Tuning an antibody Fv against Enterococcus SufBD

The target was a SufBD protein from Enterococcus, possibly a single domain of it. Its binding site was mostly helical, with nonpolar patches set among charged side chains. All structures and binding effects described here were computed, and none was measured.

Target sequence: MEDLFELLTAKDTKEAMTAFKQLEVEASTAPIYADDLASFLPALNTSRSCGRGRTFKFFMINARWDSQKFIETHLEEILAVLDDSKAPVVRQCIPYLAHLAQAKPELVPTIKTKLANLDLSQYKESMRSLIERDSAKLLAEID

Starting Fv: VH: DVQLKQSGPGLVQPSQSLSITCTVSGFSLTSTNVHWVRQSPGKGLEWLGVIYSRGNTDYNAAFISRLTISKDNSKSQVFFKMNSLQANDTGIYYCGRENEDGGLDYWGQGTSVTVSS VL: DIQMTQTTSSLSASLGDRVTISCRASQDIWNFFNWYQQKPDGTVKLLIYYTDKLQSGVPSRFSGSGSGTDYSLTISNLEQEDIATYFCQQILDVPWTFGGGTKLEIK

Here is the predicted structure of the unmutated complex.
Amino acid sequence: MEDLFELLTAKDTKEAMTAFKQLEVEASTAPIYADDLASFLPALNTSRSCGRGRTFKFFMINARWDSQKFIETHLEEILAVLDDSKAPVVRQCIPYLAHLAQAKPELVPTIKTKLANLDLSQYKESMRSLIERDSAKLLAEID
Amino acid sequence: DVQLKQSGPGLVQPSQSLSITCTVSGFSLTSTNVHWVRQSPGKGLEWLGVIYSRGNTDYNAAFISRLTISKDNSKSQVFFKMNSLQANDTGIYYCGRENEDGGLDYWGQGTSVTVSS
Amino acid sequence: DIQMTQTTSSLSASLGDRVTISCRASQDIWNFFNWYQQKPDGTVKLLIYYTDKLQSGVPSRFSGSGSGTDYSLTISNLEQEDIATYFCQQILDVPWTFGGGTKLEIK
């Protein structure tokens, strides 16, 4: 029985993808891990870039169940994944901000400020354009 | 009700400039990206470029020196212009609408282009 | 440029069969990956986007999977209308490159 911490930090295999997709479905209907969010905060700093992204997504899909405001308390650390040196991580993570905006509308100004302040100069030009595309699409979705 | 309708010559003038207008309906160019793709017998499907909702563009590097994509949001039109056509530019040219996750969910009917020797 | 390879260019199958079409990327594309169907008349439709998301109006017998460099499209219970050429596409980085296509025919 592999624990969730190992799933979040694992290589991006078909098995890990399938397991995370199932987790995403489960989180859409039930607060499966909402009381244990603190246990997974260290996974934001895992050495694998796909693991950092997956952990960010995990916090986003559980935002609707975070009645204890854990995410608000650690928001800067969680949103720091959007500064990741790997552009694909940022590109995968930006759409998941829709979950946070829906669950916690008072955070929309903070989300907008974070996206406006991304340092895109660290990425090659084509990736800058694609991240800007992803940001614009998210901003249109959250009003 | 989403449509992309391509205007331009059904018959193609060789070795000159190609201009195609993609007129869109059922969505706004201020909120949607539009891509250009061609299909050729020898190279299959080739991505040529995109114009983003904000008006900036990205081009396939192989075409950047002779391709310009622009738009008029108020007329719901996207413009494709490619200069200096060569024989290997023969193919069918499409405009396509980008969905929320980067798929081209609606395509124009295509513009057939032949460049003869 | 990221190259997308569909090693099977043509495939024949019987009605009702389960068919799998493969596509390989020259580098990890982080699931930024789509499938398209082109009918014999030339019309192109999006089938699957972001690896496994089914486009609206596409029958549930179509499914996608994959990660890293290896991706696939599966058609369960093959029907006559599925005669087409199937193209994969990566959208991780520009140019957004396509695979060479897999032509599906019914025996």

Antibody residues are marked HC (heavy chain) or LC (light chain), and unmarked residues belong to the target. Numbering runs sequentially along each chain.

In the starting model, LC W30 lay against S49, C50, P88 and V89, and LC F32 against R91 and Q92. Salt bridges joined LC D52 to K21, LC D93 to K124, HC R54 to E132 and HC E98 to R133. Each mutant was built on the running best, initially this design, and compared with it.

1. The mutant carrying HC Y52W and LC W30L was predicted to bind worse and was dropped. HC Y52 in CDR-H2 had rested on R133, while LC W30 in CDR-L1 had covered the patch around P88. Leucine offers less surface than tryptophan, and the larger ring at HC 52 may have fitted poorly. No reliable pose emerged to test either idea.

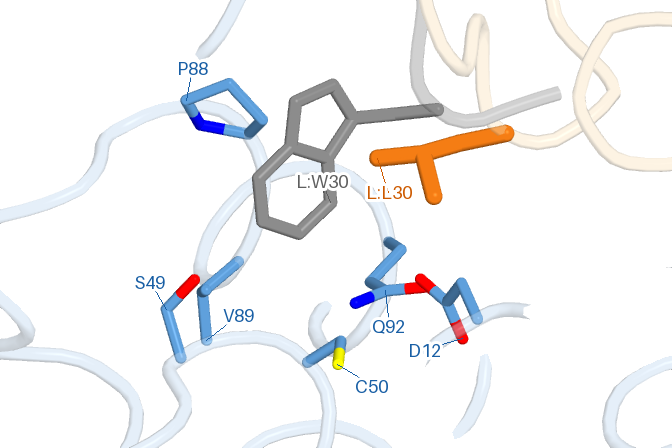
LC W30L is shown near S49, C50, P88 and V89, with the old side chain gray, the new one orange and target residues blue. Here and below, any dashes link polar atoms that lie close in one sampled model; the text counts only contacts that most of the models share.

2. Combining LC F32E, LC L92M and LC D93I gave a mutant predicted to bind far worse, so the start was retained. LC F32 in CDR-L1 had contacted R91 and Q92. In CDR-L3, LC L92 had touched P88 and M127, and LC D93 had paired with K124 and hydrogen-bonded to S126. Isoleucine can make neither polar contact, but with three mutations and an uncertain pose, the cause remained open.

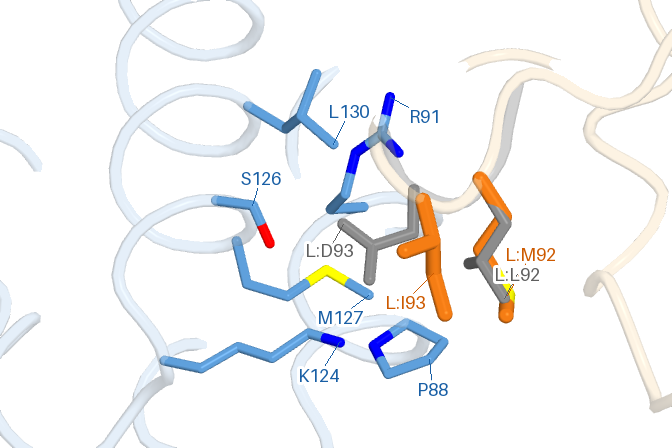
LC D93I and LC L92M are overlaid on the earlier pose beside P88, K124, S126 and M127.

3. With LC N31L and LC V94S, the Fv was predicted to bind far better and became the running best. LC 31 in CDR-L1 lay against M17 before and after, while LC 94 in CDR-L3 only grazed S126 and L130 in either form. Leucine is plausibly a better partner than polar asparagine for a greasy methionine, although neither mutation was tested alone.

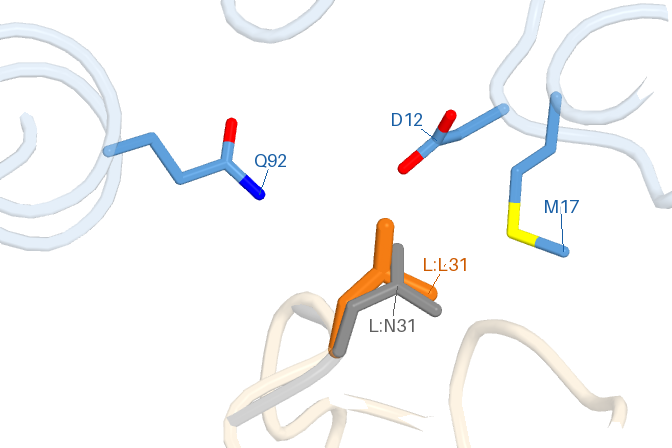
LC N31L is shown with D12, M17 and Q92.

4. A mutant bearing HC E100F, LC L92I and LC D93K was predicted to bind worse and was set aside. The phenylalanine in CDR-H3 reached K137 and E141, where glutamate had made little contact, and LC I92 preserved the leucine's interactions. LC K93, however, replaced the salt bridge to K124 with a pair of nearby positive charges and lost the hydrogen bond to S126. That probably outweighed the added packing.

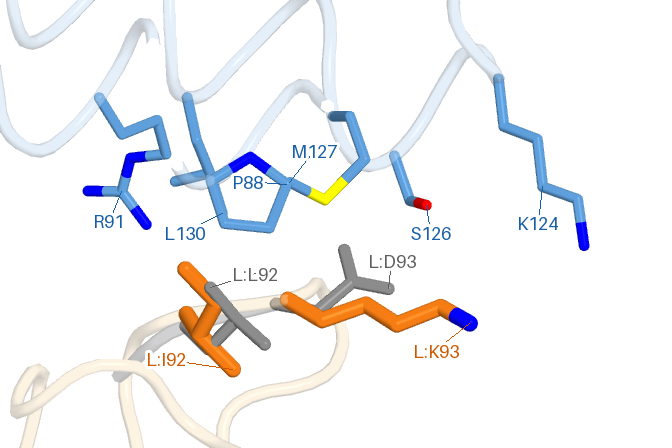
LC D93K and LC L92I appear beside P88, R91, K124, S126 and M127.

5. HC D58T with LC F32Q was predicted to bind far worse, and neither was kept. HC 58 in CDR-H2 stayed at the margin of the interface. LC Q32 hydrogen-bonded to R91 and lay against P88 and M127, in place of the ring's packing on R91 and Q92. The Fv shifted, moving HC Y52 from R133 to E125 and breaking the backbone hydrogen bonds from LC W30 to Q92 and HC N99 to K137. New bonds to E125 and S129 apparently did not compensate.

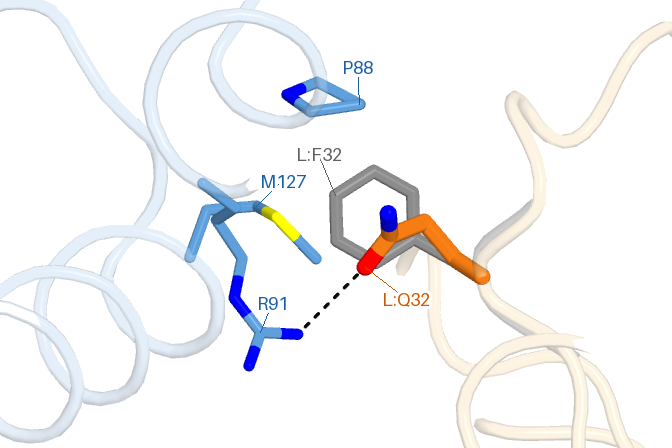
LC F32Q is shown near P88, R91 and M127, with the old binder overlaid on the new pose.

6. Together, HC T32N, LC Y50Q and LC S94T produced a mutant predicted to bind better, and all three were carried forward. LC T94 settled against L130, which serine had only brushed, and HC D58 gained a hydrogen bond to S129. HC 32 in CDR-H1 had no stable contact in either form, and LC 50 in CDR-L2 lost a faint one with Q92. Threonine's methyl group may have helped, but size alone seemed insufficient, since the original valine had scarcely reached L130.

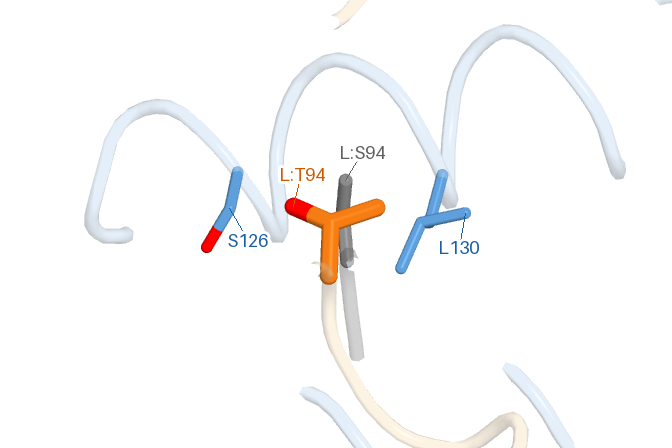
LC S94T is shown next to S126 and L130.

7. The pair LC W30L and LC L31W was predicted to bind far worse, leaving the running best unchanged. This swap preserved the composition of CDR-L1 but took tryptophan from the P88 patch and leucine from M17. The mutant could not be placed with confidence. The result suggested that a neighbouring tryptophan was no substitute for one at LC 30.

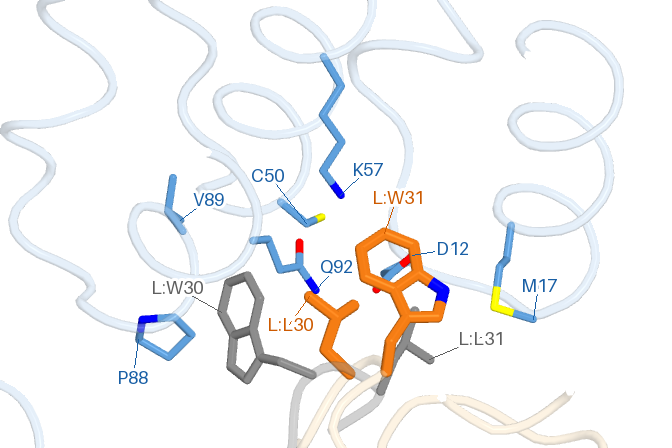
LC W30L and LC L31W are overlaid on the earlier pose near M17, C50, P88 and V89.

8. Introducing LC W30Y, LC D52E and LC I91Y gave an Fv predicted to bind worse, which was discarded. LC Y30 retained only P88 from the tryptophan's partners, while LC E52 in CDR-L2 maintained the salt bridge to K21. In CDR-L3, LC 91 exchanged a backbone hydrogen bond to R91 for packing on L130, and the pose shifted. Reduced coverage at LC 30 was a likely contributor.

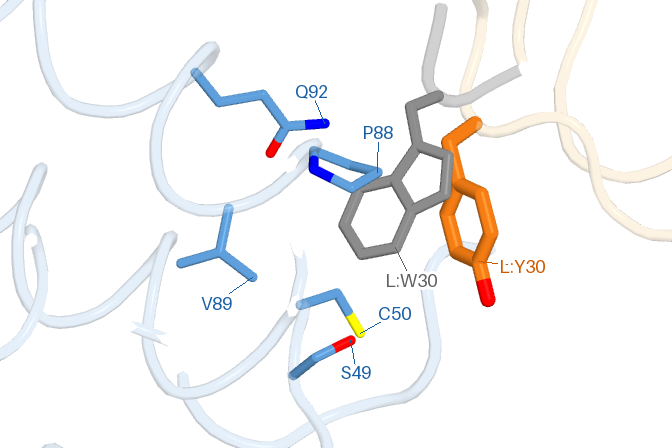
LC W30Y is shown among S49, C50, P88, V89 and Q92.

9. The mutant with HC E100D and LC F32E was predicted to bind better and took over as the running best. HC D100 packed against R133, which the glutamate had hardly touched. LC E32 formed a salt bridge with R91 and lay against P88 and M127. The pose shifted: HC Y52 moved from R133 to E125 and S126, HC N33 bonded to S129, and hydrogen bonds from HC D58 and LC I91 were lost. Glutamine had occupied a similar spot in mutant 5, so the charge may have made this arrangement worthwhile. LC F32E had also appeared in mutant 2, with different companions and an earlier background, which showed why one combination cannot settle a mutation's value.

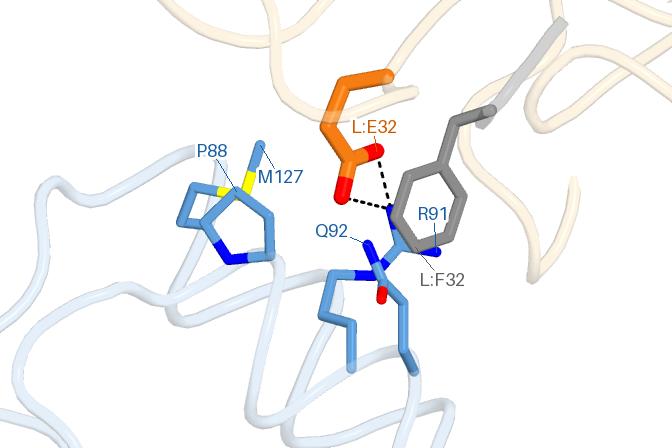
LC F32E is shown with P88, R91, Q92 and M127.

10. LC E32W plus LC D93Q was predicted to bind far worse and was not retained. The two acids had paired with R91 and K124, respectively, and both replacements were neutral. No dependable pose was found. Losing both salt bridges was a reasonable explanation, perhaps compounded by the bulk of tryptophan.

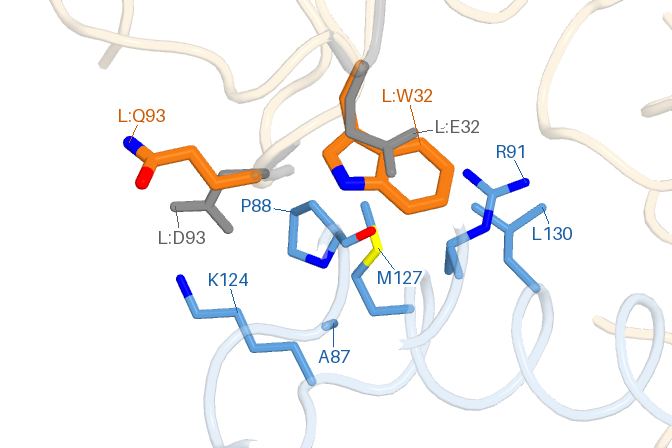
LC E32W and LC D93Q are overlaid on the earlier pose near P88, R91, K124 and M127.

11. With HC R54E, LC W30Y and LC D93Q, the mutant was predicted to bind far worse, so the running best stood. HC R54 in CDR-H2 had bridged E125 and E132, and glutamate put a negative charge beside both. LC Y30 held K86 and P88 but lost S49, C50 and V89, while LC Q93 made only glancing contact with K124. Each change looked unfavorable, though their shares could not be separated.

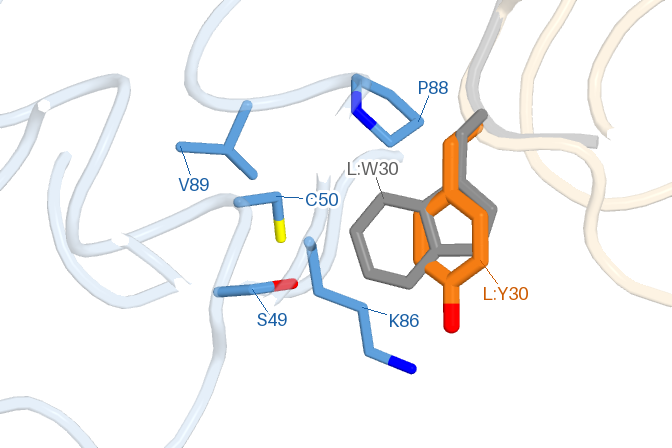
LC W30Y appears with S49, C50, K86, P88 and V89.

12. The combination of HC D58Y, HC E98Q and LC Q50D was predicted to bind far worse and was rejected. HC D58 and LC Q50 had been peripheral, whereas HC E98 in CDR-H3 had formed a salt bridge with R133. Glutamine keeps roughly the same shape without the charge, making it the clearest suspect, but no trustworthy pose supported that inference.

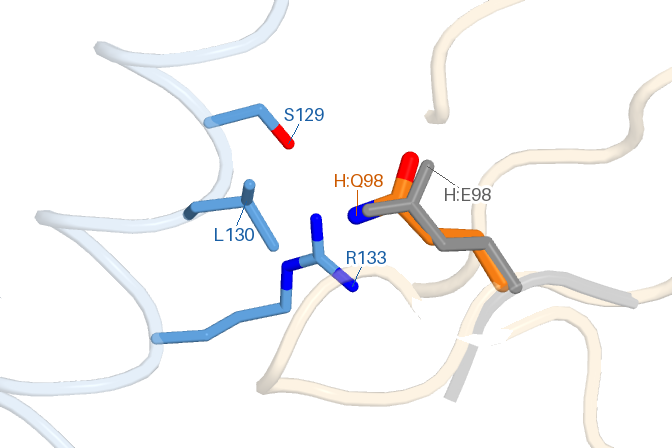
HC E98Q is overlaid on the earlier pose beside S129, L130 and R133.

13. Placing HC N99F and HC G102R in CDR-H3 yielded a mutant predicted to bind far worse, and both were dropped. HC N99 had made a backbone hydrogen bond to R133, and HC G102 had just reached L130. The pose was unresolved. Two large side chains may have crowded or reshaped the loop, and arginine added positive charge to a loop facing R133 and K137.

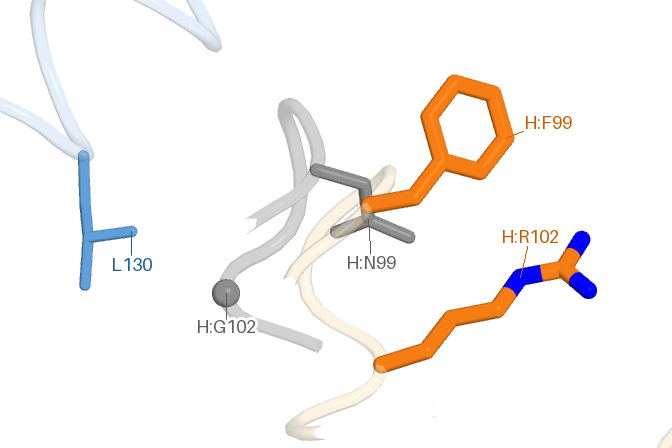
HC N99F and HC G102R are shown with L130.

14. An Fv carrying HC N33G, HC Y52F and HC D101Y was predicted to bind far worse and went no further. HC N33 in CDR-H1 had hydrogen-bonded to S129, HC Y52 had bonded to the backbone of S126, and HC D101 in CDR-H3 had paired with K137 despite lying near D134. Removing their amide, hydroxyl and carboxylate probably cost those interactions, although the complex could not be modelled confidently.

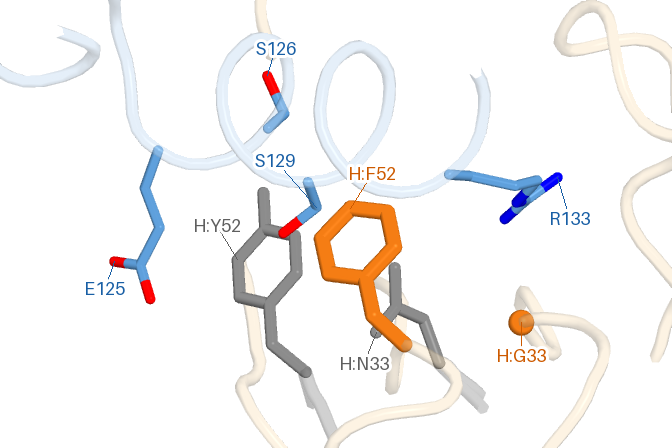
HC Y52F and HC N33G appear near E125, S126, S129 and R133.

15. HC G102D with LC L92Q was predicted to bind far worse, and the running best remained. Polar glutamine replaced the leucine that had rested on P88, and aspartate replaced the glycine near L130. With no reliable pose, the cause was uncertain. Mutants with either charge at HC 102 had now fared poorly, consistent with a need for glycine's small size or flexibility.

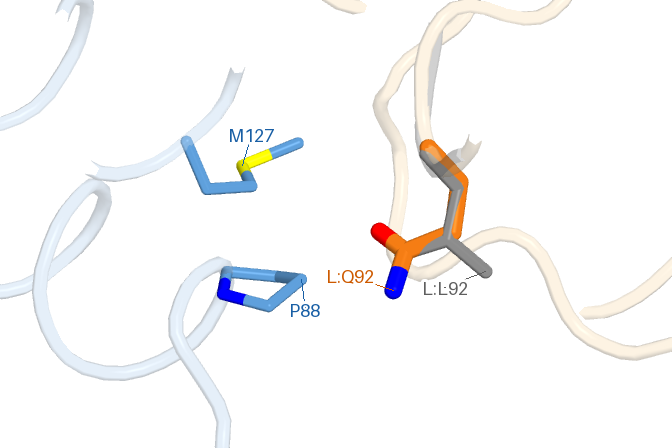
LC L92Q is overlaid on the earlier pose next to P88 and M127.

The best design overall was mutant 9, which was predicted to bind far better than the start and had a confidently modelled interface. It carried HC T32N, HC E100D, LC N31L, LC F32E, LC Y50Q and LC V94T.

Final Fv: VH: DVQLKQSGPGLVQPSQSLSITCTVSGFSLTSNNVHWVRQSPGKGLEWLGVIYSRGNTDYNAAFISRLTISKDNSKSQVFFKMNSLQANDTGIYYCGRENDDGGLDYWGQGTSVTVSS VL: DIQMTQTTSSLSASLGDRVTISCRASQDIWLEFNWYQQKPDGTVKLLIYQTDKLQSGVPSRFSGSGSGTDYSLTISNLEQEDIATYFCQQILDTPWTFGGGTKLEIK

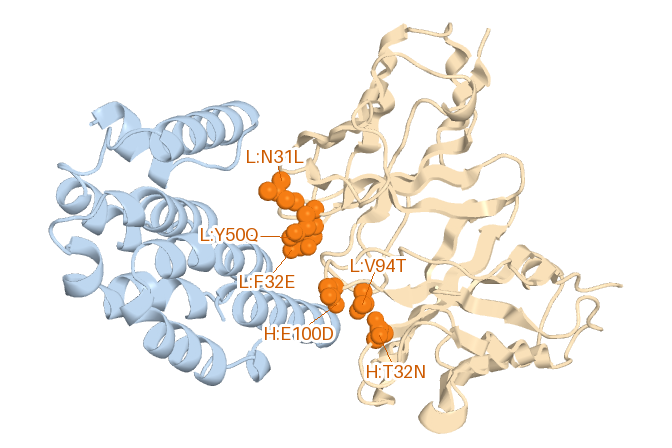
The whole final complex is shown with the target pale blue, the binder pale orange and side chains that differ from the start as orange spheres.

Against this target, the predictions favored nonpolar coverage from the light chain: tryptophan at LC 30 across the P88 patch, leucine at LC 31 on M17 and leucine at LC 92 on P88, with threonine a reasonable choice at LC 94. They also favored matched charges, with acids at LC 32, LC 52, LC 93, HC 98 and HC 101 facing R91, K21, K124, R133 and K137, respectively, and HC R54 facing E125 and E132. HC N33, HC Y52 and HC N56 supplied hydrogen bonds along the helix bearing E125, S126 and S129, and HC D100 packed on R133.

The predictions argued against shrinking LC W30, neutralizing or reversing the paired charges, stripping the heavy chain's hydrogen-bonding groups, or putting a charged side chain at HC 102. Because every mutant combined mutations, these preferences were better supported as a pattern than at any single position.